The starting design is a 65-residue minibinder with two helices that lie against its target, a TIGR02293-family antitoxin from Sphingobacteriaceae. All structures and binding outcomes described here are computed, and none is measured.

Target sequence: MGAKKGISTTGQFTNKDLSSGLSDSSVRAKQYDIANRGGSQQLSEAEVAYQNTRRANHLLNPYRATFKSPTVKLSRIRKGLDAQAITDLIEISGATQATVASILDLTEPTLRKHIKAGKELNTGLSEHILQLFQLFDKGMDSFGSLEEFKNWMAHESIALSARPIEVLDTITGINMVMDELIRIDYGITV

Starting binder sequence: DAIAWLRIQLAKIGEKLTRAEKQLDQMEKDGNLNKDYQAALQWYGFFAARYEKLQRMFAEAEAAQ

This is the structural model for those sequences.
């Protein structure tokens, strides 16, 4: 009786624990995150949202000239984006590498190969990524935060008859979402 | 800075809500209650909830200062 109970408590086997009884480095990383978040938890929700917006702006700034001029955008697409653009897309989207690869019609290993090689991306991939950056820039402006825009993208849109995130794998889909954001910002022109 | 940023967001979202209300009112007057009306009502709901959240964040940020 008690032995089994003792085993069960040792059974916090959690080995399960394992998932948490991971190495000291795992515990240390978690404690660091908790302490860091503890400091962040002392910051207001407003301050966190503000800092996240500043970070998103910093990530997008290198691309913003292309949003204002079709000639600049075309030239940048034809030269090809730096592979850093994939890393920037992963960070601003908050999506996994697997999800970003799926959106870009790549396998995850191919995505990682592009990042490691550091070579300029082909024109199709460069155009797709720039269109996504322009969408994130507009969505962040429309909703006032990147987090809120991402939340909106995850919910069924009546106007699109789809979740916006589901149509980002095509330029047509990105343009449909962009048009939706324009309608949200300025209303339907009668 | 966060407080100043929130004031800007409240103004922006407030303007969107006002525009959406006028648009919804016009669609209702015209009897145009189709998919476009339902989409506009959905947008209004998202931005109304966002506005309330921003007001709460603003109040909490002022209290923390």
């Amino acid at each position: 009786m008690g032995a089994k109970k003792g085993i069960s408590t040792t059974g916090q086997f959690t080995n399960k624990d394992l998932s948490s009884g991971l190495s000291d480095s795992s515990v240390r990383a978690k404690q660091y995150d908790i302490a860091n978040r503890g400091g962040s938890q002392q910051l207001s929700e407003a301050e966190v949202a503000y800092q996240n917006t500043r970070r998103a702006n910093h990530l997008l700034n290198p691309y913003r000239a292309t949003f204002k001029s079709p000639t600049v955008k075309l030239s940048r697409i034809r030269k090809g984006l730096d592979a850093q653009a994939i890393t920037d897309l992963i960070e601003i989207s908050g999506a996994t590498q697997a999800t970003v690869a799926s959106i870009l019609d790549l396998t995850e290993p191919t995505l990682r190969k592009h990042i490691k090689a550091g070579k300029e991306l082909n024109t199709g991939l460069s155009e797709h990524i720039l269109q996504l950056f322009q969408l994130f820039d507009k969505g962040m402006d429309s909703f006032g935060s990147l987090e809120e825009f991402k939340n909106w993208m995850a919910h069924e849109s009546i106007a699109l008859s789809a979740r916006p995130i589901e149509v980002l794998d095509t330029i047509t889909g990105i343009n449909m979402v962009m048009d939706e954001l324009i309608r949200i910002d300025y209303g339907i022109t009668v | 800075d966060a407080i100043a940023w929130l004031r800007i967001q409240l103004a922006k979202i407030g303007e969107k809500l006002t525009r959406a209300e006028k648009q919804l009112d016009q669609m209702e007057k015209d009897g145009n209650l189709n998919k476009d009306y339902q989409a506009a009502l959905q947008w209004y709901g998202f931005f109304a909830a966002r506005y309330e959240k921003l007001q709460r964040m603003f109040a909490e940020a002022e209290a923390a200062q």

In helix 1, the binder's Ala2 and Trp5 rest on the target helix bearing Ala46 and Tyr50, while its Lys12 and Lys16 form salt bridges with target Asp141 and Asp185. In helix 2, binder Gln42 hydrogen-bonds to the target's loop around Ile158, and binder Trp43, Phe46 and Phe47 cover a hydrophobic patch formed by target Phe143, Trp152 and Ile184. Basic residues farther along this helix pair with target Glu45 and Glu148. Each step is compared with the baseline, the best design up to that point.

## Step 1: Q42Y

The Q42Y form of the binder is predicted to grip the target far less tightly, and the baseline stands. Binder Gln42 hydrogen-bonds to the backbone of target Glu156 and Ile158, whereas tyrosine only grazes these residues and Trp152. The binder shifts, and its Ala39 leaves target Ile158 and Ala159. New contacts from binder Lys16 and Trp43 do not compensate. The loop backbone probably needs a compact polar partner, a role that the glutamine amide fills and a bulky ring cannot.

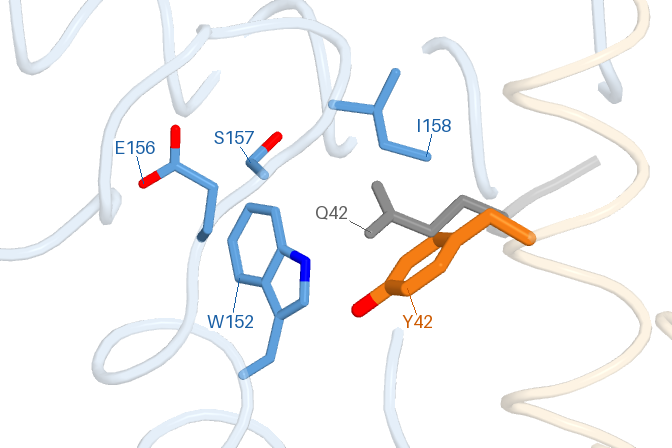
Q42Y beside target Trp152, Glu156, Ser157 and Ile158, with the old side chain in gray, the new one in orange and target residues in blue. Throughout, dashed lines are the polar contacts of just the one model drawn; the description keeps to bonds found in a majority of the models.

## Step 2: Q38Y and R56K

In silico, the affinity of the Q38Y/R56K variant is on par with the baseline, and neither substitution is kept. Tyrosine at binder position 38 leans on target Ile158 as glutamine does. The shorter Lys56 loses the salt bridge that arginine makes with target Glu45, which suggests that this pairing is dispensable, although the two substitutions could offset each other.

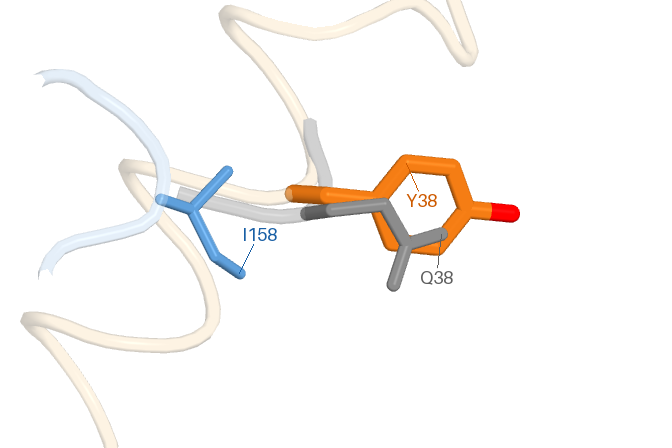
Q38Y beside target Ile158.

## Step 3: F46M and R50D

With F46M and R50D, the modelled interaction is essentially undisturbed, so the baseline is unchanged. Binder Met46 keeps phenylalanine's contact with target Trp152 but not with His155. Binder Asp50 gives up arginine's hydrogen bond to the target Phe143 backbone and turns a salt bridge with Glu148 into an encounter between negative charges. New contacts from binder Trp5 and Lys16, made as the binder repositions, may offset these losses.

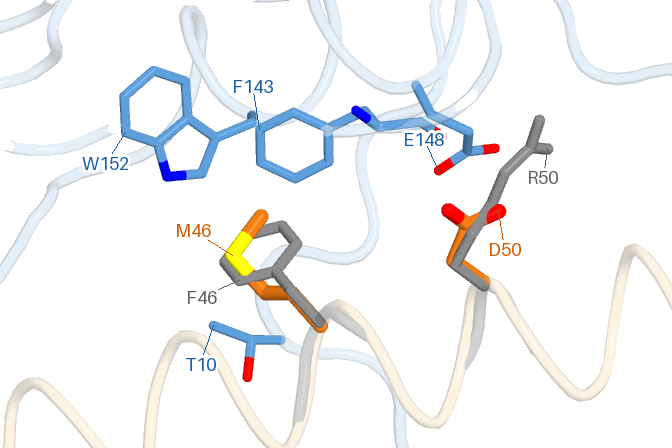
R50D and F46M near target Phe143, Glu148 and Trp152, with the old binder overlaid on the new pose.

## Step 4: Q38R and A40V

Applied to the baseline, Q38R and A40V are predicted to favor binding, and both are carried forward. Binder Arg38 preserves the contact with target Ile158. Val40 lightly touches target Ile188, where alanine has no consistent partner. As the binder resettles, its Asp36 also reaches Ile188, while its Ala39 leaves Ile158. Better coverage of the hydrophobic Ile188 is a plausible cause, but neither substitution is tested alone.

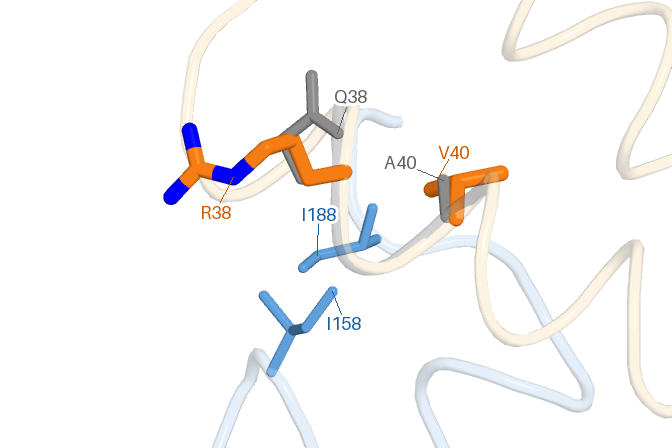
Q38R and A40V with target Ile158 and Ile188.

## Step 5: D1S and F46M

The D1S/F46M form is expected to hold the target about as tightly as the baseline and is set aside. Binder Ser1 makes a hydrogen bond from its backbone to target Tyr50, which aspartate only brushes. Binder Met46 again retains target Trp152 and loses His155, suggesting that this position needs no aromatic ring.

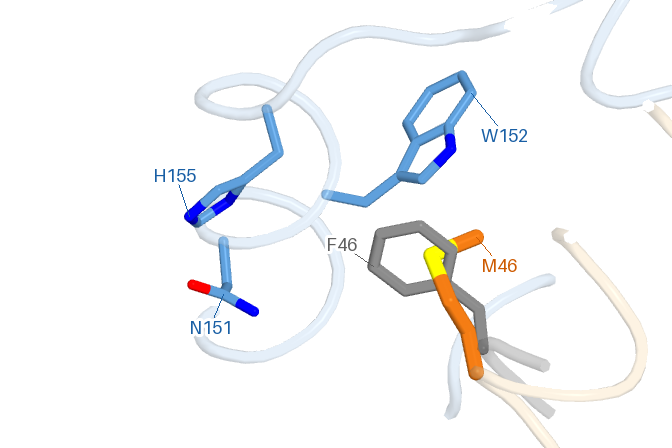
F46M near target Asn151, Trp152 and His155.

## Step 6: A20Y

The computed affinity of the A20Y variant improves over the baseline, and it becomes the new baseline. Alanine at binder position 20 makes no lasting contact, but tyrosine is long enough to hydrogen-bond to the backbone of target Ile184. Binder Lys16 now lies against Ile184 and bonds to the target Ser142 backbone. Binder Phe46 exchanges target His155 for Phe143, and binder Trp43 loses its packing against target Glu180. The gain probably comes from a rigid side chain that spans a gap and ends in a hydrogen-bond donor.

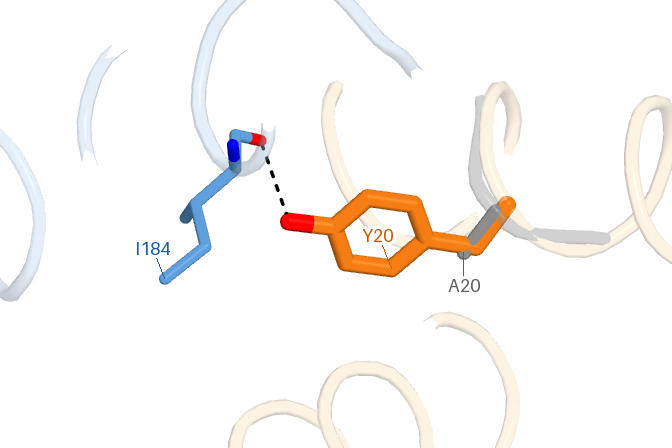
A20Y beside target Ile184, with the old binder overlaid on the new pose.

## Step 7: A2V and G45K

After A2V and G45K, the predicted interaction is about as strong as before, and neither is retained. Binder Val2 meets the same target residues as alanine: Ala46, Glu47 and Tyr50. Binder Lys45 only skims target Ala3, where glycine has no regular partner. In the altered pose, binder Arg56 and Glu60 both part from target Glu45, so an attraction and a repulsion disappear together.

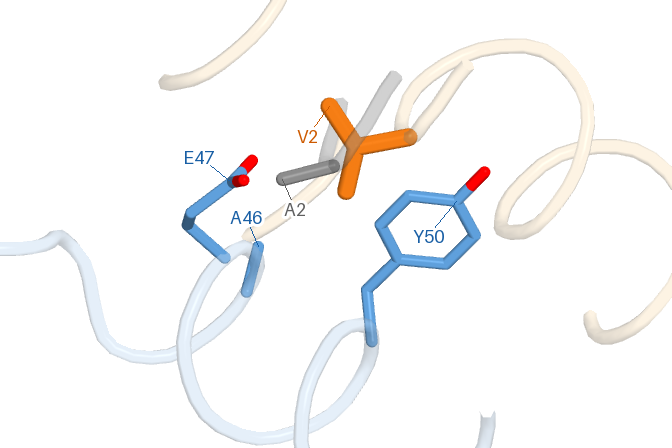
A2V against target Ala46, Glu47 and Tyr50.

## Step 8: K12R

Applied to the baseline, K12R is binding-neutral in the prediction, so lysine stays. Binder Arg12 reproduces both the salt bridge with target Asp141 and the hydrogen bond to its backbone. Either long, positively charged side chain appears to suit this site.

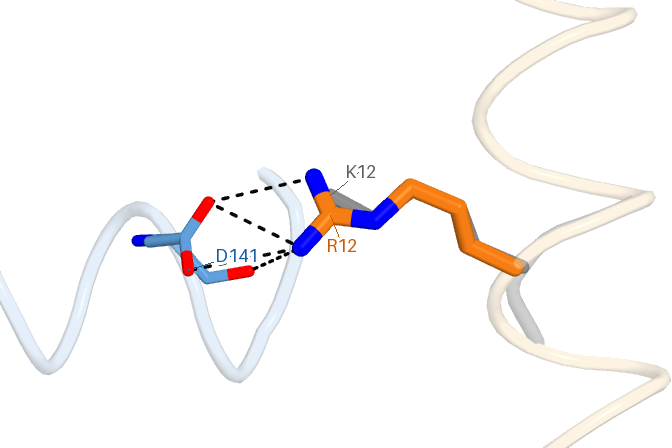
K12R beside target Asp141.

## Step 9: R19M and F46I

The R19M/F46I form is predicted to grip the target more tightly, and both substitutions enter the baseline. Binder Met19 trades arginine's hydrogen bond to the target Asp185 backbone for packing against Tyr186 and Gly187. Binder Ile46 only grazes target Phe143 and Trp152, where phenylalanine rests against both and against Glu148. The binder moves, bringing its Gln23 against target Ile188. A smaller residue at position 46 may let it settle better, but the two contributions cannot be separated.

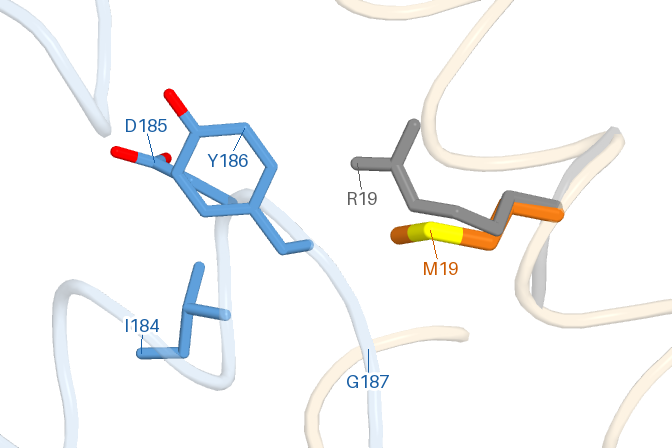
R19M beside target Ile184, Asp185, Tyr186 and Gly187.

## Step 10: K53V

In silico, the K53V variant matches the baseline in affinity and is not adopted. Binder Lys53, which forms salt bridges in the starting design, by now has only a glancing contact with target Glu45. Valine makes no persistent contact, and although the binder moves, there is apparently little to lose.

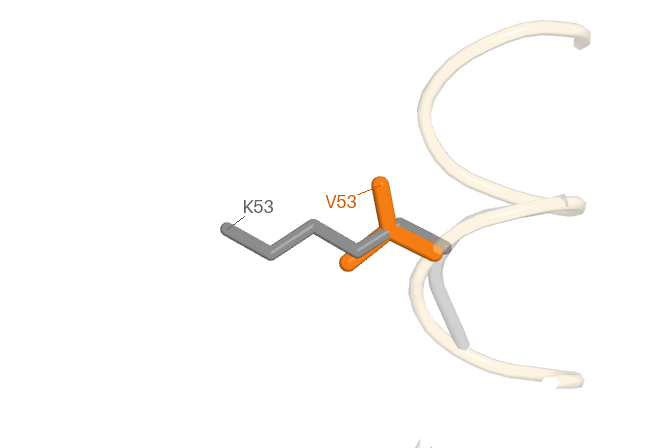
K53V, with the old binder overlaid on the new pose and no target residue near enough to be drawn.

## Step 11: Y20K

Due to Y20K, the modelled interaction is undermined, and tyrosine stays. Binder Lys20 still hydrogen-bonds to the target Ile184 backbone and also lies against that residue. In the resulting pose, however, binder Lys16 loses Ile184 and binder Gln23 loses both its packing and its hydrogen bond with target Ile188. Gains at binder Ala39, Trp43 and Ile46 do not make up for this. The hydrogen bond alone therefore seems insufficient, and tyrosine's rigid, uncharged ring may help to hold its neighbors in place.

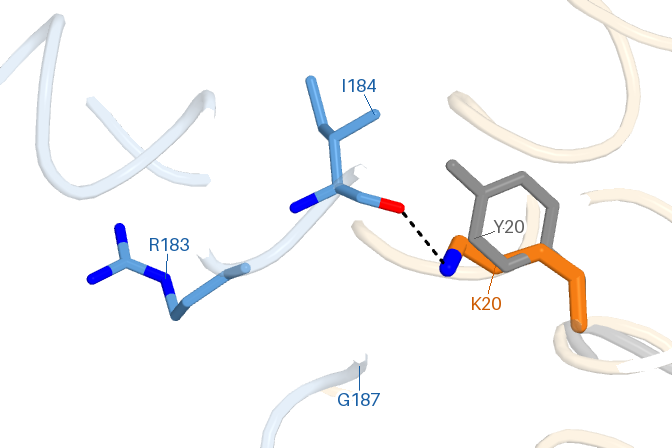
Y20K near target Arg183, Ile184 and Gly187, with the old binder overlaid on the new pose.

## Step 12: Q23L

Introduced into the baseline, Q23L has little predicted effect on binding and is dropped. Binder Leu23 keeps target Gly187 but loses glutamine's packing and backbone hydrogen bond with Ile188. Binder Asp36, Val40 and Trp43 also leave Ile188, while new contacts form with target Thr189, Ile158 and Phe143. This exchange may explain the tie, and it suggests that contact with Ile188 is replaceable.

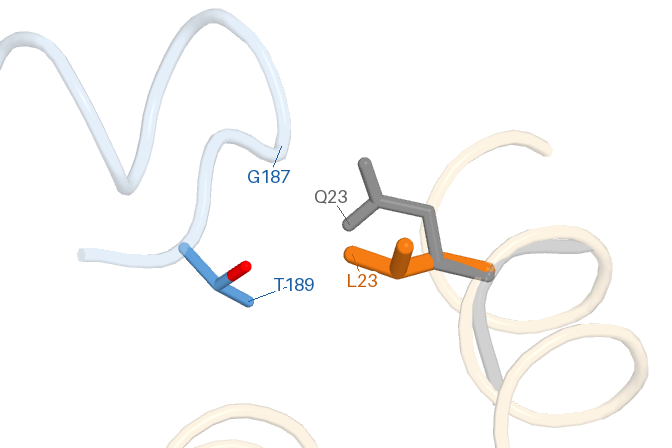
Q23L near target Gly187 and Thr189, with the old binder overlaid on the new pose.

## Step 13: M19R and Q23E

The M19R/Q23E form is computed to bind about as tightly as the baseline, which is retained. The restored binder Arg19 hydrogen-bonds to the backbone of target Ile184 and Asp185 and keeps methionine's contact with Tyr186, though not Gly187. Binder Glu23 mirrors glutamine's contacts, while binder Arg56 loses its salt bridge. The tie cautions against crediting Met19 alone for the gain in step 9.

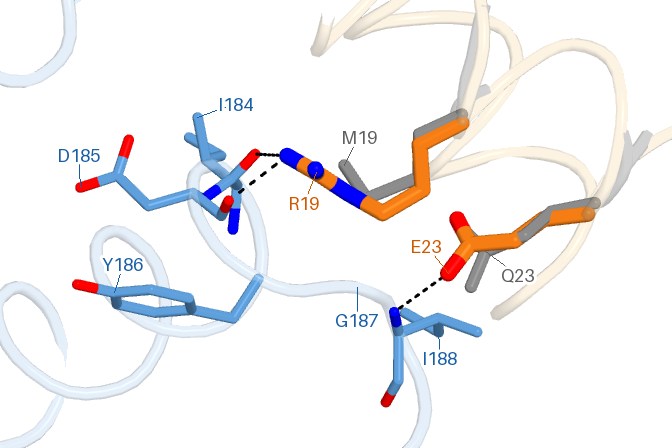
M19R and Q23E along target Ile184 to Ile188.

## Step 14: A2L and K16R

The predicted affinity of the A2L/K16R variant is level with the baseline, so neither substitution is kept. Binder Leu2 reaches no target residue beyond those that alanine meets. Binder Arg16 preserves the salt bridge with target Asp185 and the bond to the Ser142 backbone, but loses lysine's packing against Ile184 and Asp185. New contacts of binder Trp5 and Gln9 with target Ser145 and Gly144 may balance this.

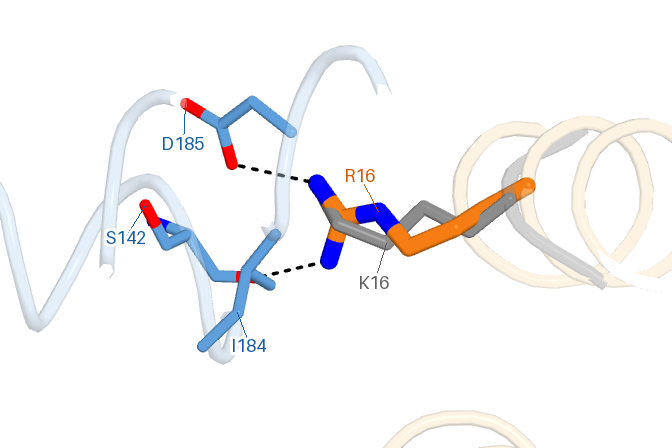
K16R near target Ser142, Ile184 and Asp185, with the old binder overlaid on the new pose.

## Step 15: K16M and E60A

With K16M and E60A, the computed interaction is neither reinforced nor undermined, and the baseline stands. Binder Met16 keeps target Ile184 but forfeits lysine's salt bridge and hydrogen bond. Binder Ala60 removes a negative charge from the vicinity of target Glu45. The lost attraction and the relieved repulsion may cancel, or both may be minor.

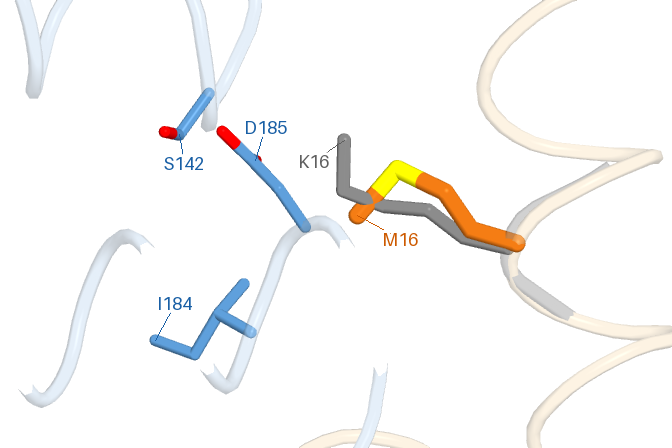
K16M near target Ser142, Ile184 and Asp185.

## Step 16: M57Q

Applied to the baseline, M57Q is expected to be binding-neutral, and methionine stays. The more polar Gln57 keeps target Ala46 but loses Glu45. Binder helix 1 trades some contacts for others as the pose adjusts, so position 57 does not appear to require a hydrophobic residue.

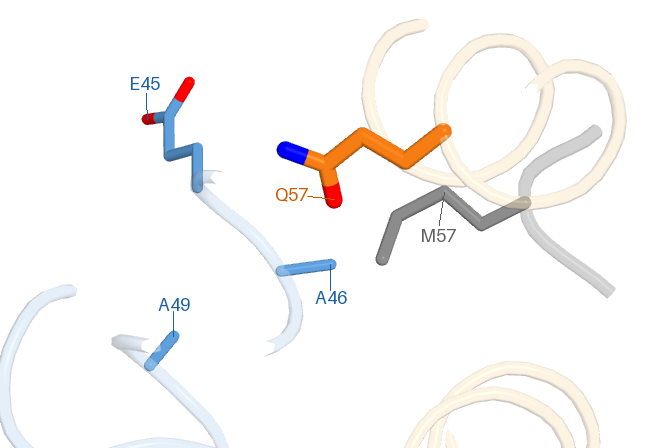
M57Q near target Glu45, Ala46 and Ala49.

## Step 17: A2L

The A2L form is predicted to grip the target about as tightly as the baseline and is not adopted. Binder Leu2 again meets target Ala46, Glu47 and Tyr50. Binder Trp5 exchanges target Thr53 for Ser145, and binder Arg56 and Glu60 move away from target Glu45. Extra bulk at position 2 seems to be tolerated without benefit.

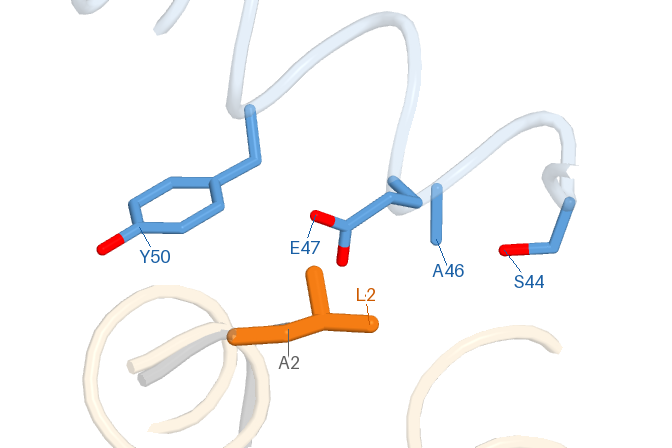
A2L near target Ala46, Glu47 and Tyr50, with the old binder overlaid on the new pose.

## The final design and the target's preferences

The best design is the one from step 9, which carries R19M, A20Y, Q38R, A40V and F46I. It is predicted to bind far better than the starting design, and its interface is modelled with confidence.

Final binder sequence: DAIAWLRIQLAKIGEKLTMYEKQLDQMEKDGNLNKDYRAVLQWYGIFAARYEKLQRMFAEAEAAQ

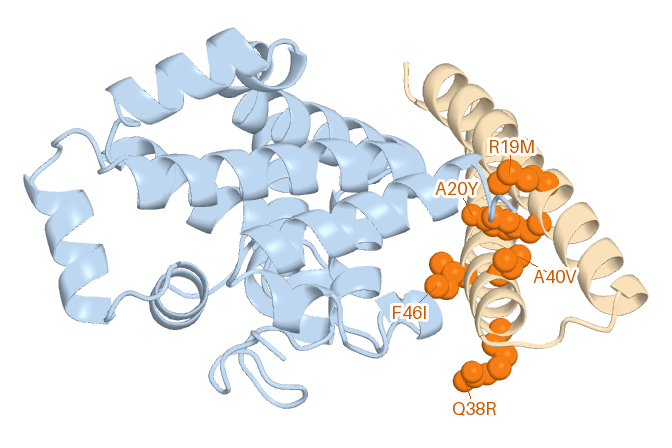
The final complex, with the target in pale blue, the binder in pale orange and side chains that differ from the start as orange spheres.

The predictions most clearly favor a binder that engages two stretches of target backbone: the loop at Glu156 to Ile158, through a compact polar glutamine at binder position 42, and Ile184, through a rigid, hydrogen-bonding tyrosine at position 20. Binder Trp43 and Phe47 cover the hydrophobic surface around target Ile184, and Trp5 rests on target Tyr50, although none of the three is varied. Arg38 with Val40, and Met19 with Ile46, are favored as pairs, with no single member shown to be responsible.

Lysine and arginine serve equally opposite target Asp141, while the salt bridges to target Glu45, Glu148 and Asp185 can each be lost in variants of similar predicted affinity. Added bulk at binder position 2 brings no computed gain. The predictions argue against a flexible, charged lysine at binder position 20 and, most strongly, against a bulky ring such as tyrosine at position 42.